# Designing a minibinder against RimM

The target was ribosome maturation factor RimM from Sphingomonadales.

Target sequence: MSDRSVTLAVIIGAHGVTGEVRLKLFTDGVDSLKAHKRFNDGALTLKSVRDGPNGAIARFAEIADRTAAERVRGTELTVPRDALPPLAEGEYYHADLIGLPAVSTEGEALGSVVAVENFGAGDVIEIERPTGKRFMVPMFAVPEWGERVVIDAAFVE

Starting binder sequence: SEEEYEEEDEEEREELRRGLRFRERLKRRYEEIRRIITDGDNLEQLDEFLEKLEKSMRKFRRELAR

In silico complex, binder last:
Amino acid sequence: MSDRSVTLAVIIGAHGVTGEVRLKLFTDGVDSLKAHKRFNDGALTLKSVRDGPNGAIARFAEIADRTAAERVRGTELTVPRDALPPLAEGEYYHADLIGLPAVSTEGEALGSVVAVENFGAGDVIEIERPTGKRFMVPMFAVPEWGERVVIDAAFVE
Amino acid sequence: SEEEYEEEDEEEREELRRGLRFRERLKRRYEEIRRIITDGDNLEQLDEFLEKLEKSMRKFRRELAR
């Protein structure tokens, strides 16, 4: 069994008054979450999830009203790594990219990956330079990843 | 309560506005990059990215207009 849990989403707030929550997804979409019935070592049982304008809207059996939903803001939804399907070539989990060092195709050290976002056009990664300045790069401009991410120099800020 | 429902509706609309502003900023940045890149494969993928981004922005605008 893997020692690592993988974060697939984070609860960013309540939705409505009956206990639904808004999620920021770290996956390609809601179908990835639907593949898992339980999260956080069984503490959260997914009942439903649907797309929303800035993420997803989900219902968990353990969260029955707005007060409970607000109390869990900031909770990460995790599964064991061995519960995840094998990656196809060219695939990645967002959690595997966060924290990696970033270098340019010209060899410049850029800092590290601090976030993965998706604004409806595919994944972008956010790089934080040692100075604390940040910039975003679309994932198509990342020709290689593994122990580090390699960024096409044309997209470096 | 009626007050809770009104707060939730405004919260959702503000989420839509934030999402649209982020997309607009990203579009401007990548239009700038588009003008300077010379790699044909990157140009094709950037054009696809911008097209999808614009489609997403139109969806947000429609939702805000309701």

All structures and changes in binding described here came from computational prediction, not from measurement in the lab.

## The outer contacts of the two helices

The first variant, E11D in the binder's helix 1, ranked about level with the starting design. E11 had formed a salt bridge with target R22, whereas the shorter aspartate paired with target R66, and binder E8 picked up a hydrogen bond to target H15. One arginine partner seemed as good as the other, and the replacement was not kept.

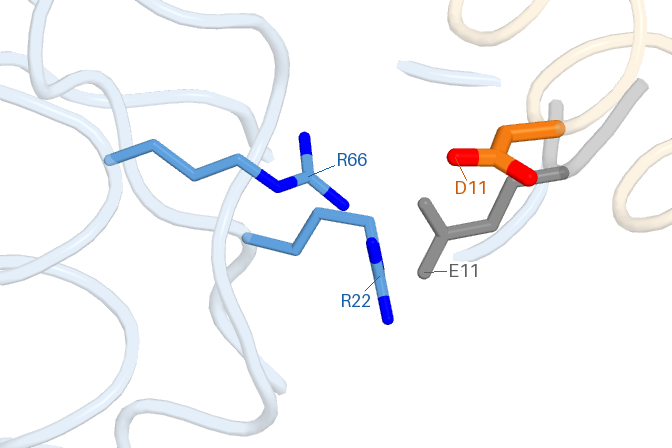
E11D with target R22 and R66, colored as in all the close-ups: old side chain gray, new one orange, target residues blue. In every panel, a dashed line is a polar contact in that particular model; the text counts only contacts that most of the models share.

Q45H, in helix 2, left predicted affinity essentially unchanged. Glutamine and histidine both lay against target F140, so the imidazole ring apparently offered nothing beyond what the amide had. Q45 stayed.

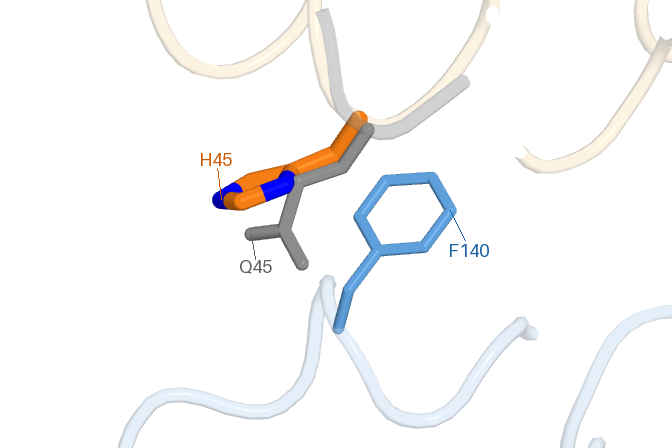
Q45H beside target F140.

E4P, near the start of helix 1, also made no real difference to computed binding. The glutamate had rested against target V17, while the proline found no lasting partner, suggesting that this contact mattered little. The starting design remained the running best.

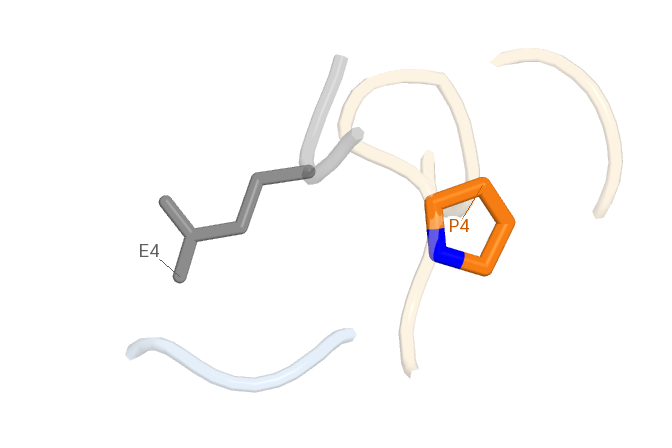
E4P, with the old binder laid onto the new pose and no target residue near enough to draw.

## Around target P138 and F119

Y30F, in helix 1, gave a predicted gain and became the running best. The tyrosine had leaned on target P138 and hydrogen-bonded to the backbone of target M136. Phenylalanine kept the P138 contact and gave up the bond. A hydroxyl must shed water to enter an interface, and this one may not have repaid that cost in largely nonpolar surroundings.

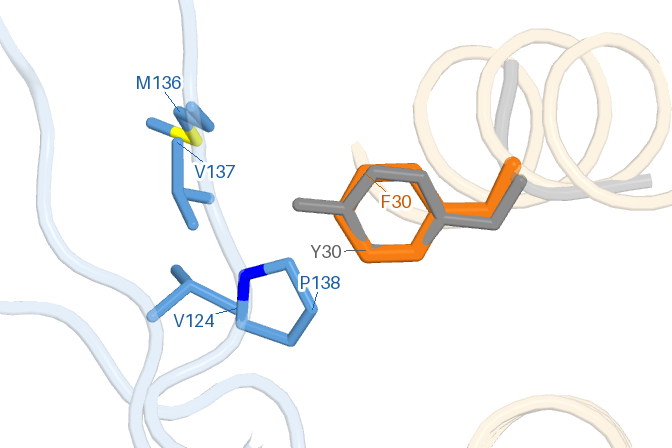
Y30F among target V124, M136, V137 and P138.

With L26F/L53A, one replacement in each helix, computed binding went down and the pair was discarded. Binder L26 had sat against target F119, and binder L53 had grazed target F119 and A121. The variant could not be placed reliably, so its contacts were unknown. Crowding by the new ring or a gap left by alanine could each have been responsible.

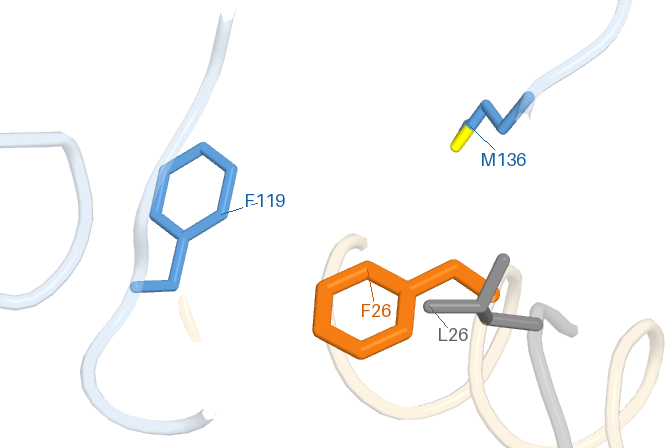
L26F near target F119 and M136.

L53V on its own ranked lower than the running best. Valine still brushed target A121 but no longer reached F119. Binder S56 lost its hydrogen bond to the F119 backbone, and binder E11 and E12 lost their polar links to target R22 and H15. Binder E15 and R23 gained contacts with target P53, while binder R18 came close to the like-charged target R22. The shorter, β-branched side chain may have let the helices settle differently, so leucine was retained.

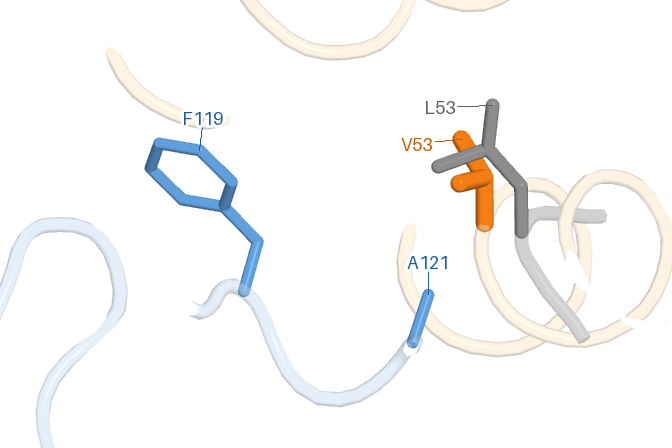
L53V with target F119 and A121.

## The first turns of helix 1

E12H neither raised nor lowered predicted affinity appreciably. The glutamate had touched target H15 and hydrogen-bonded to it, whereas the histidine made no consistent contact. That interaction appeared dispensable, but removing it brought no benefit, and E12 stayed.

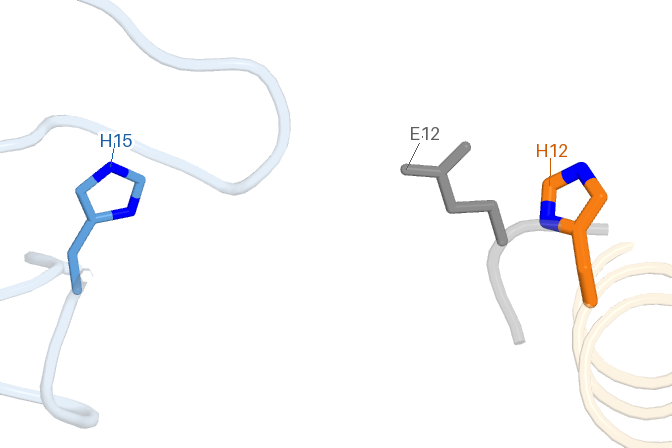
E12H near target H15.

The charge reversal E4K ranked about the same as the running best and was not kept. Like proline before it, lysine lost the contact with target V17, and this time binder L16 also came away from target P53. Tolerance of such different side chains suggested that position 4 contributed little.

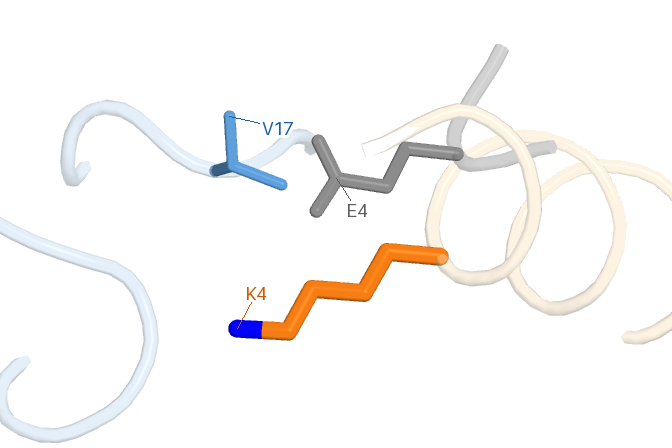
E4K near target V17.

## Facing target E157, F119 and their neighbors

For R29M, in helix 1, predicted affinity decreased sharply. The arginine had lain along target E157 and formed a salt bridge with it, and the variant had no dependable modelled position on the target. Methionine is long and flexible but uncharged, which pointed to the guanidinium group as the important part. R29 was retained.

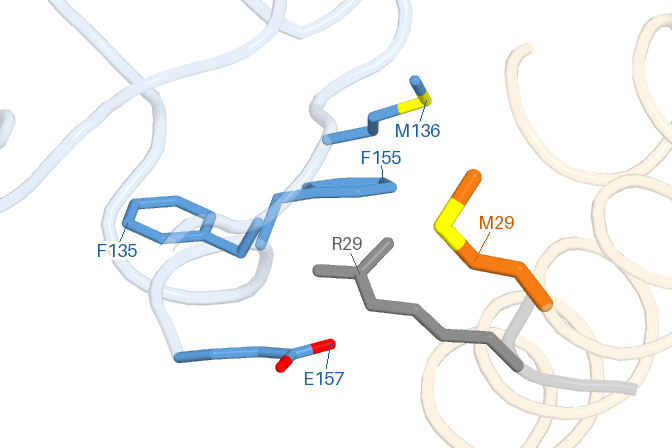
R29M laid onto the earlier design's pose, with target F135, M136, F155 and E157.

F22Y/L53F, spanning both helices, left computed binding about where it had been. Binder Y22 met target F119 and M136 just as the phenylalanine had, and binder F53 made fuller contact with target F119 and A121 than leucine. However, binder R23 lost its hydrogen bond to the F119 backbone. These effects may have cancelled, and neither replacement was adopted.

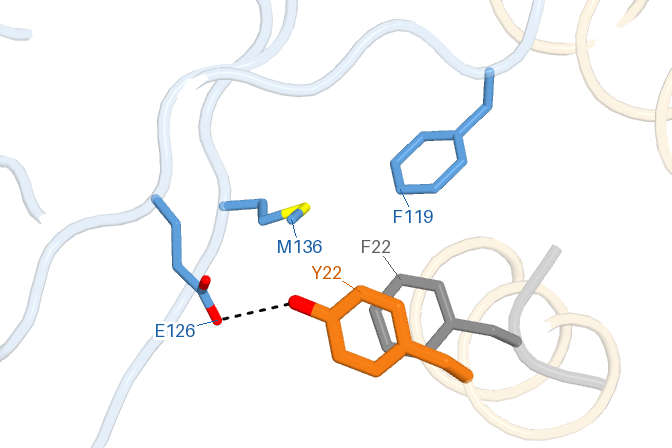
F22Y with target F119, E126 and M136.

K27F/K59R, again one replacement per helix, ranked higher and became the running best, joining Y30F. Neither position held a persistent contact with the target before or after, so the contacts did not explain the result. An effect on the binder's own fold was possible, but neither replacement could be credited separately.

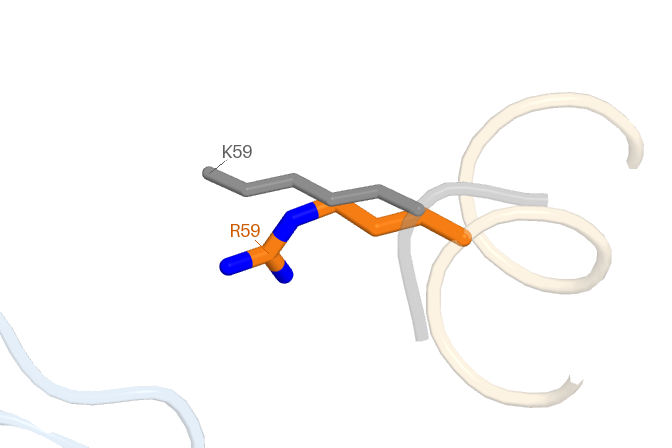
K59R, with no target residue close enough to be drawn.

R29V produced a large predicted loss and was dropped. In the running best, this arginine hydrogen-bonded to the backbone of target M136 and F155 as well as pairing with E157. With valine, the binder's placement again became uncertain. Neither a long nor a short hydrophobic side chain had substituted for it, probably because neither could supply the charge or the hydrogen bonds.

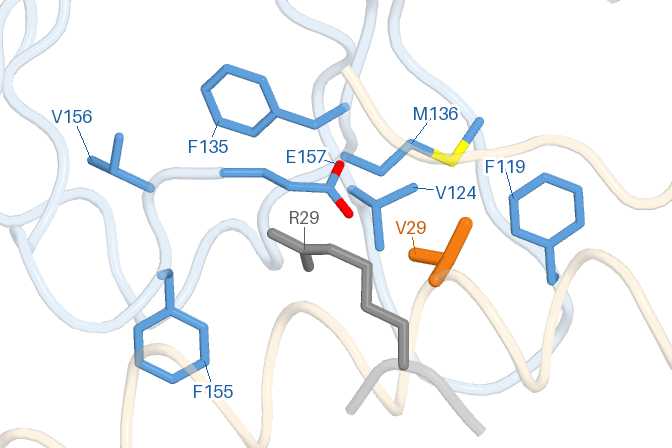
R29V laid onto the earlier design's pose, with target residues including M136, F155 and E157.

Predicted affinity increased with F22I, in helix 1, and this variant became the running best. Isoleucine lay against target F119 as phenylalanine had, while binder E15 gained contact with target R22 and a backbone-mediated hydrogen bond with target N54. An aliphatic side chain may have seated the helix better than a ring, although the local contacts alone did not show why.

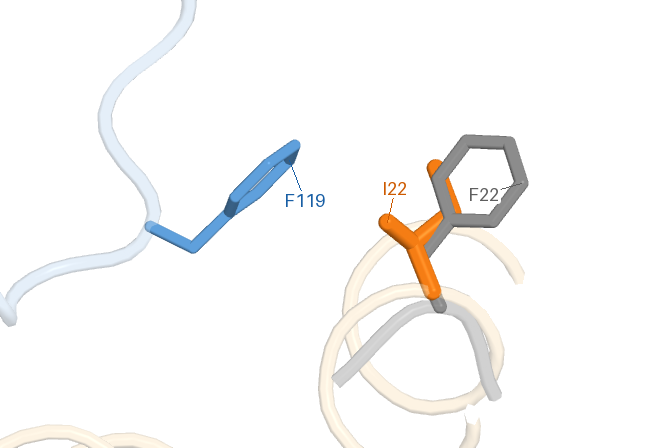
F22I beside target F119.

## Charged positions along the binder

E3D, at the tip of helix 1, was neutral in the ranking and was not carried forward. Neither acid engaged the target steadily, so shortening the side chain had little to act on.

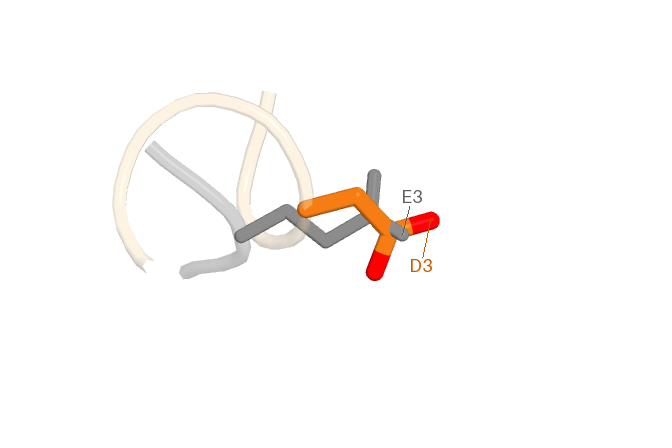
E3D, with no target residue within drawing range.

Predicted affinity was lower for R23E, in helix 1. Glutamate still touched target F119 but lost the arginine's hydrogen bond to its backbone, as expected of a carboxylate that cannot donate one. Further along, binder E12 replaced E15 in lying against target R22, and binder E11 paired with target R73 while approaching the like-charged target E70. Since F22Y/L53F had lost the same hydrogen bond without a net penalty, the charge reversal or these shifts probably contributed too. R23 stayed.

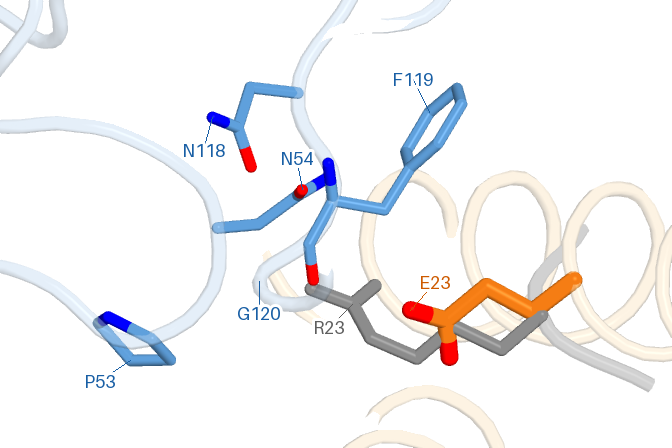
R23E with target P53, N54, N118, F119 and G120.

E15D, also in helix 1, had no appreciable effect on computed binding. Aspartate preserved the salt bridge with target R22 but lost the close packing against it and the hydrogen bond with target N54. Binder E12 moved against R22, and binder E11 switched from target R66 to R73. This charged patch seemed to accept several arrangements, and the running best stood.

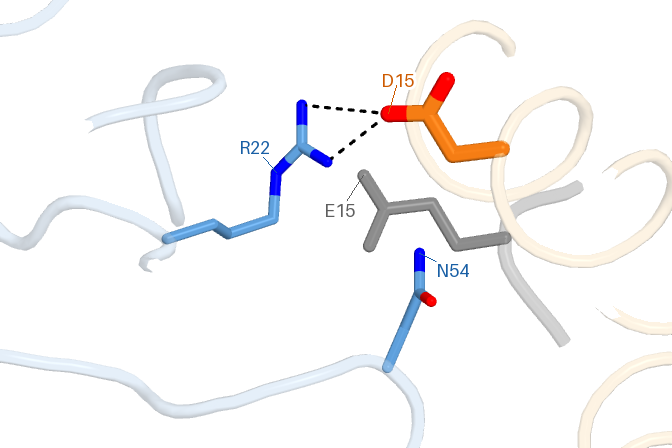
E15D with target R22 and N54.

R59E, late in helix 2, ranked much the same and was set aside. The arginine had by then just reached target P53, which glutamate did not. Binder Y5 gained contact with target V17, while binder L16 left P53 and binder E15 lost its packing with R22 and its bond with N54. Position 59 apparently did not need a positive charge, and the E15 contacts looked a doubtful explanation for the predicted gain from F22I.

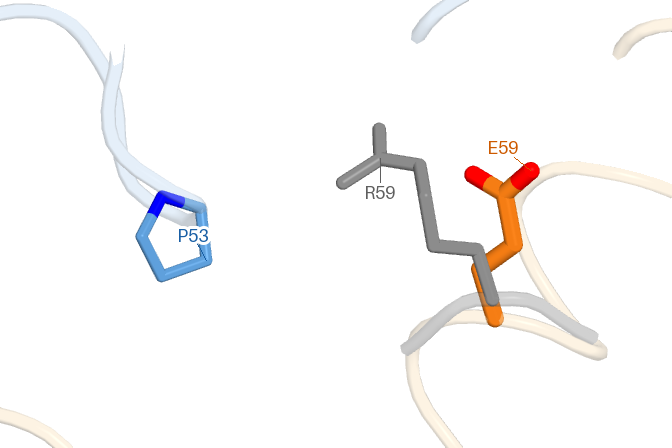
R59E near target P53.

## The nonpolar surface from target F119 to F155

With I22M, predicted affinity held steady. Methionine touched target M136 as well as F119, and binder F30 gained contact with target V137. The added contact brought no advantage, so isoleucine stayed, though either aliphatic side chain seemed to suit the site.

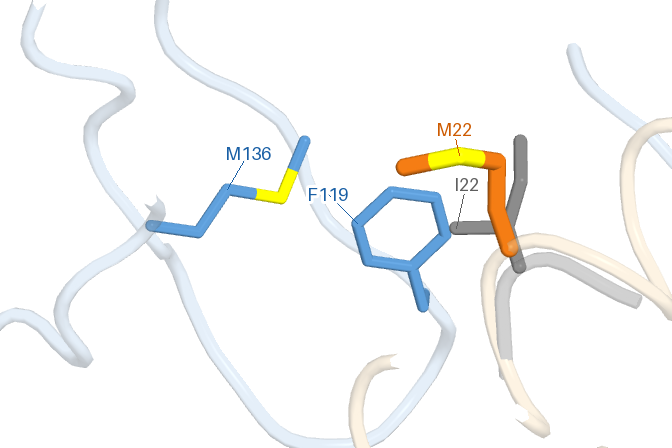
I22M with target F119 and M136.

Computed binding went up with N42L, in helix 2, and the replacement was kept. Asparagine had hydrogen-bonded to target D152, whereas leucine nestled against target F140 and F155. Binder F30 also gained contact with F155, and binder I33 with target A154. Covering these aromatic rings with a nonpolar side chain was probably worth more than the polar bond it displaced.

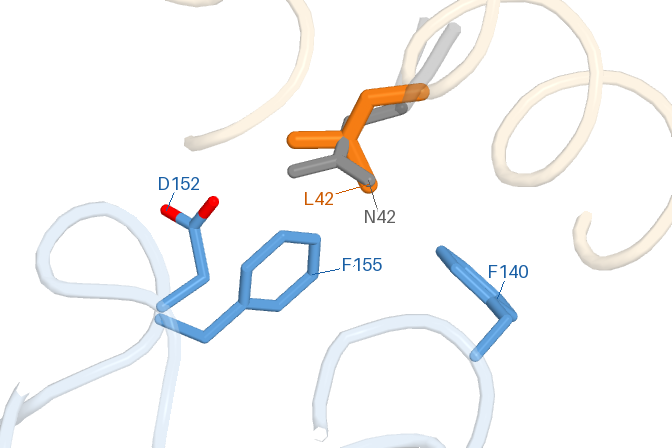
N42L with target F140, D152 and F155.

## The assembled interface

The best design overall carried F22I/K27F/Y30F/N42L/K59R. It ranked far higher than the starting design, and its interface was predicted with confidence.

Final binder sequence: SEEEYEEEDEEEREELRRGLRIRERLFRRFEEIRRIITDGDLLEQLDEFLEKLEKSMRRFRRELAR

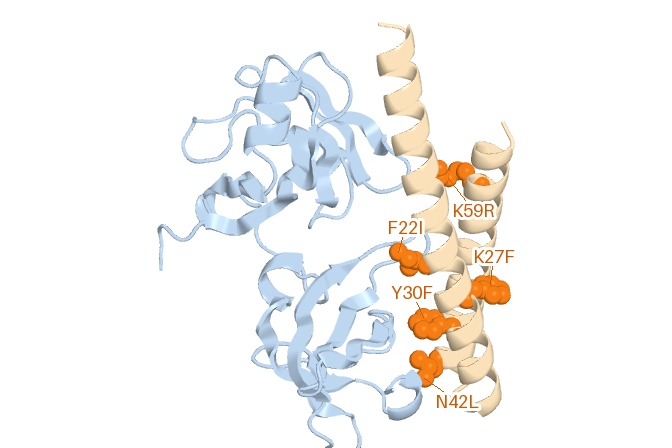
The whole final complex, with the target pale blue, the binder pale orange and side chains that differ from the start as orange spheres.

## What RimM wants from a binder

The predictions favor nonpolar cover over target P138, F140 and F155. Phenylalanine was preferred to tyrosine at binder position 30, and leucine to asparagine at 42, in both cases at the cost of a hydrogen bond. Binder I33, I37, L46 and F49 completed that cover in the model, though they were never varied.

Around target F119, they favor isoleucine or methionine at binder position 22 and keeping leucine at 26 and 53. Valine at 53 and the L26F/L53A pair are best avoided, while phenylalanine at 53 was tolerated alongside Y22.

The clearest preference is for arginine at binder position 29, reaching target E157 and the backbone of M136 and F155. Both hydrophobic replacements there caused large predicted losses. Arginine is also favored over glutamate at binder position 23, beside the F119 backbone.

Binder positions 3, 4, 11, 12, 15, 45 and 59 tolerated the individual replacements tried and appear to offer more freedom. K27F/K59R is favored as a pair, although its predicted benefit remained unexplained.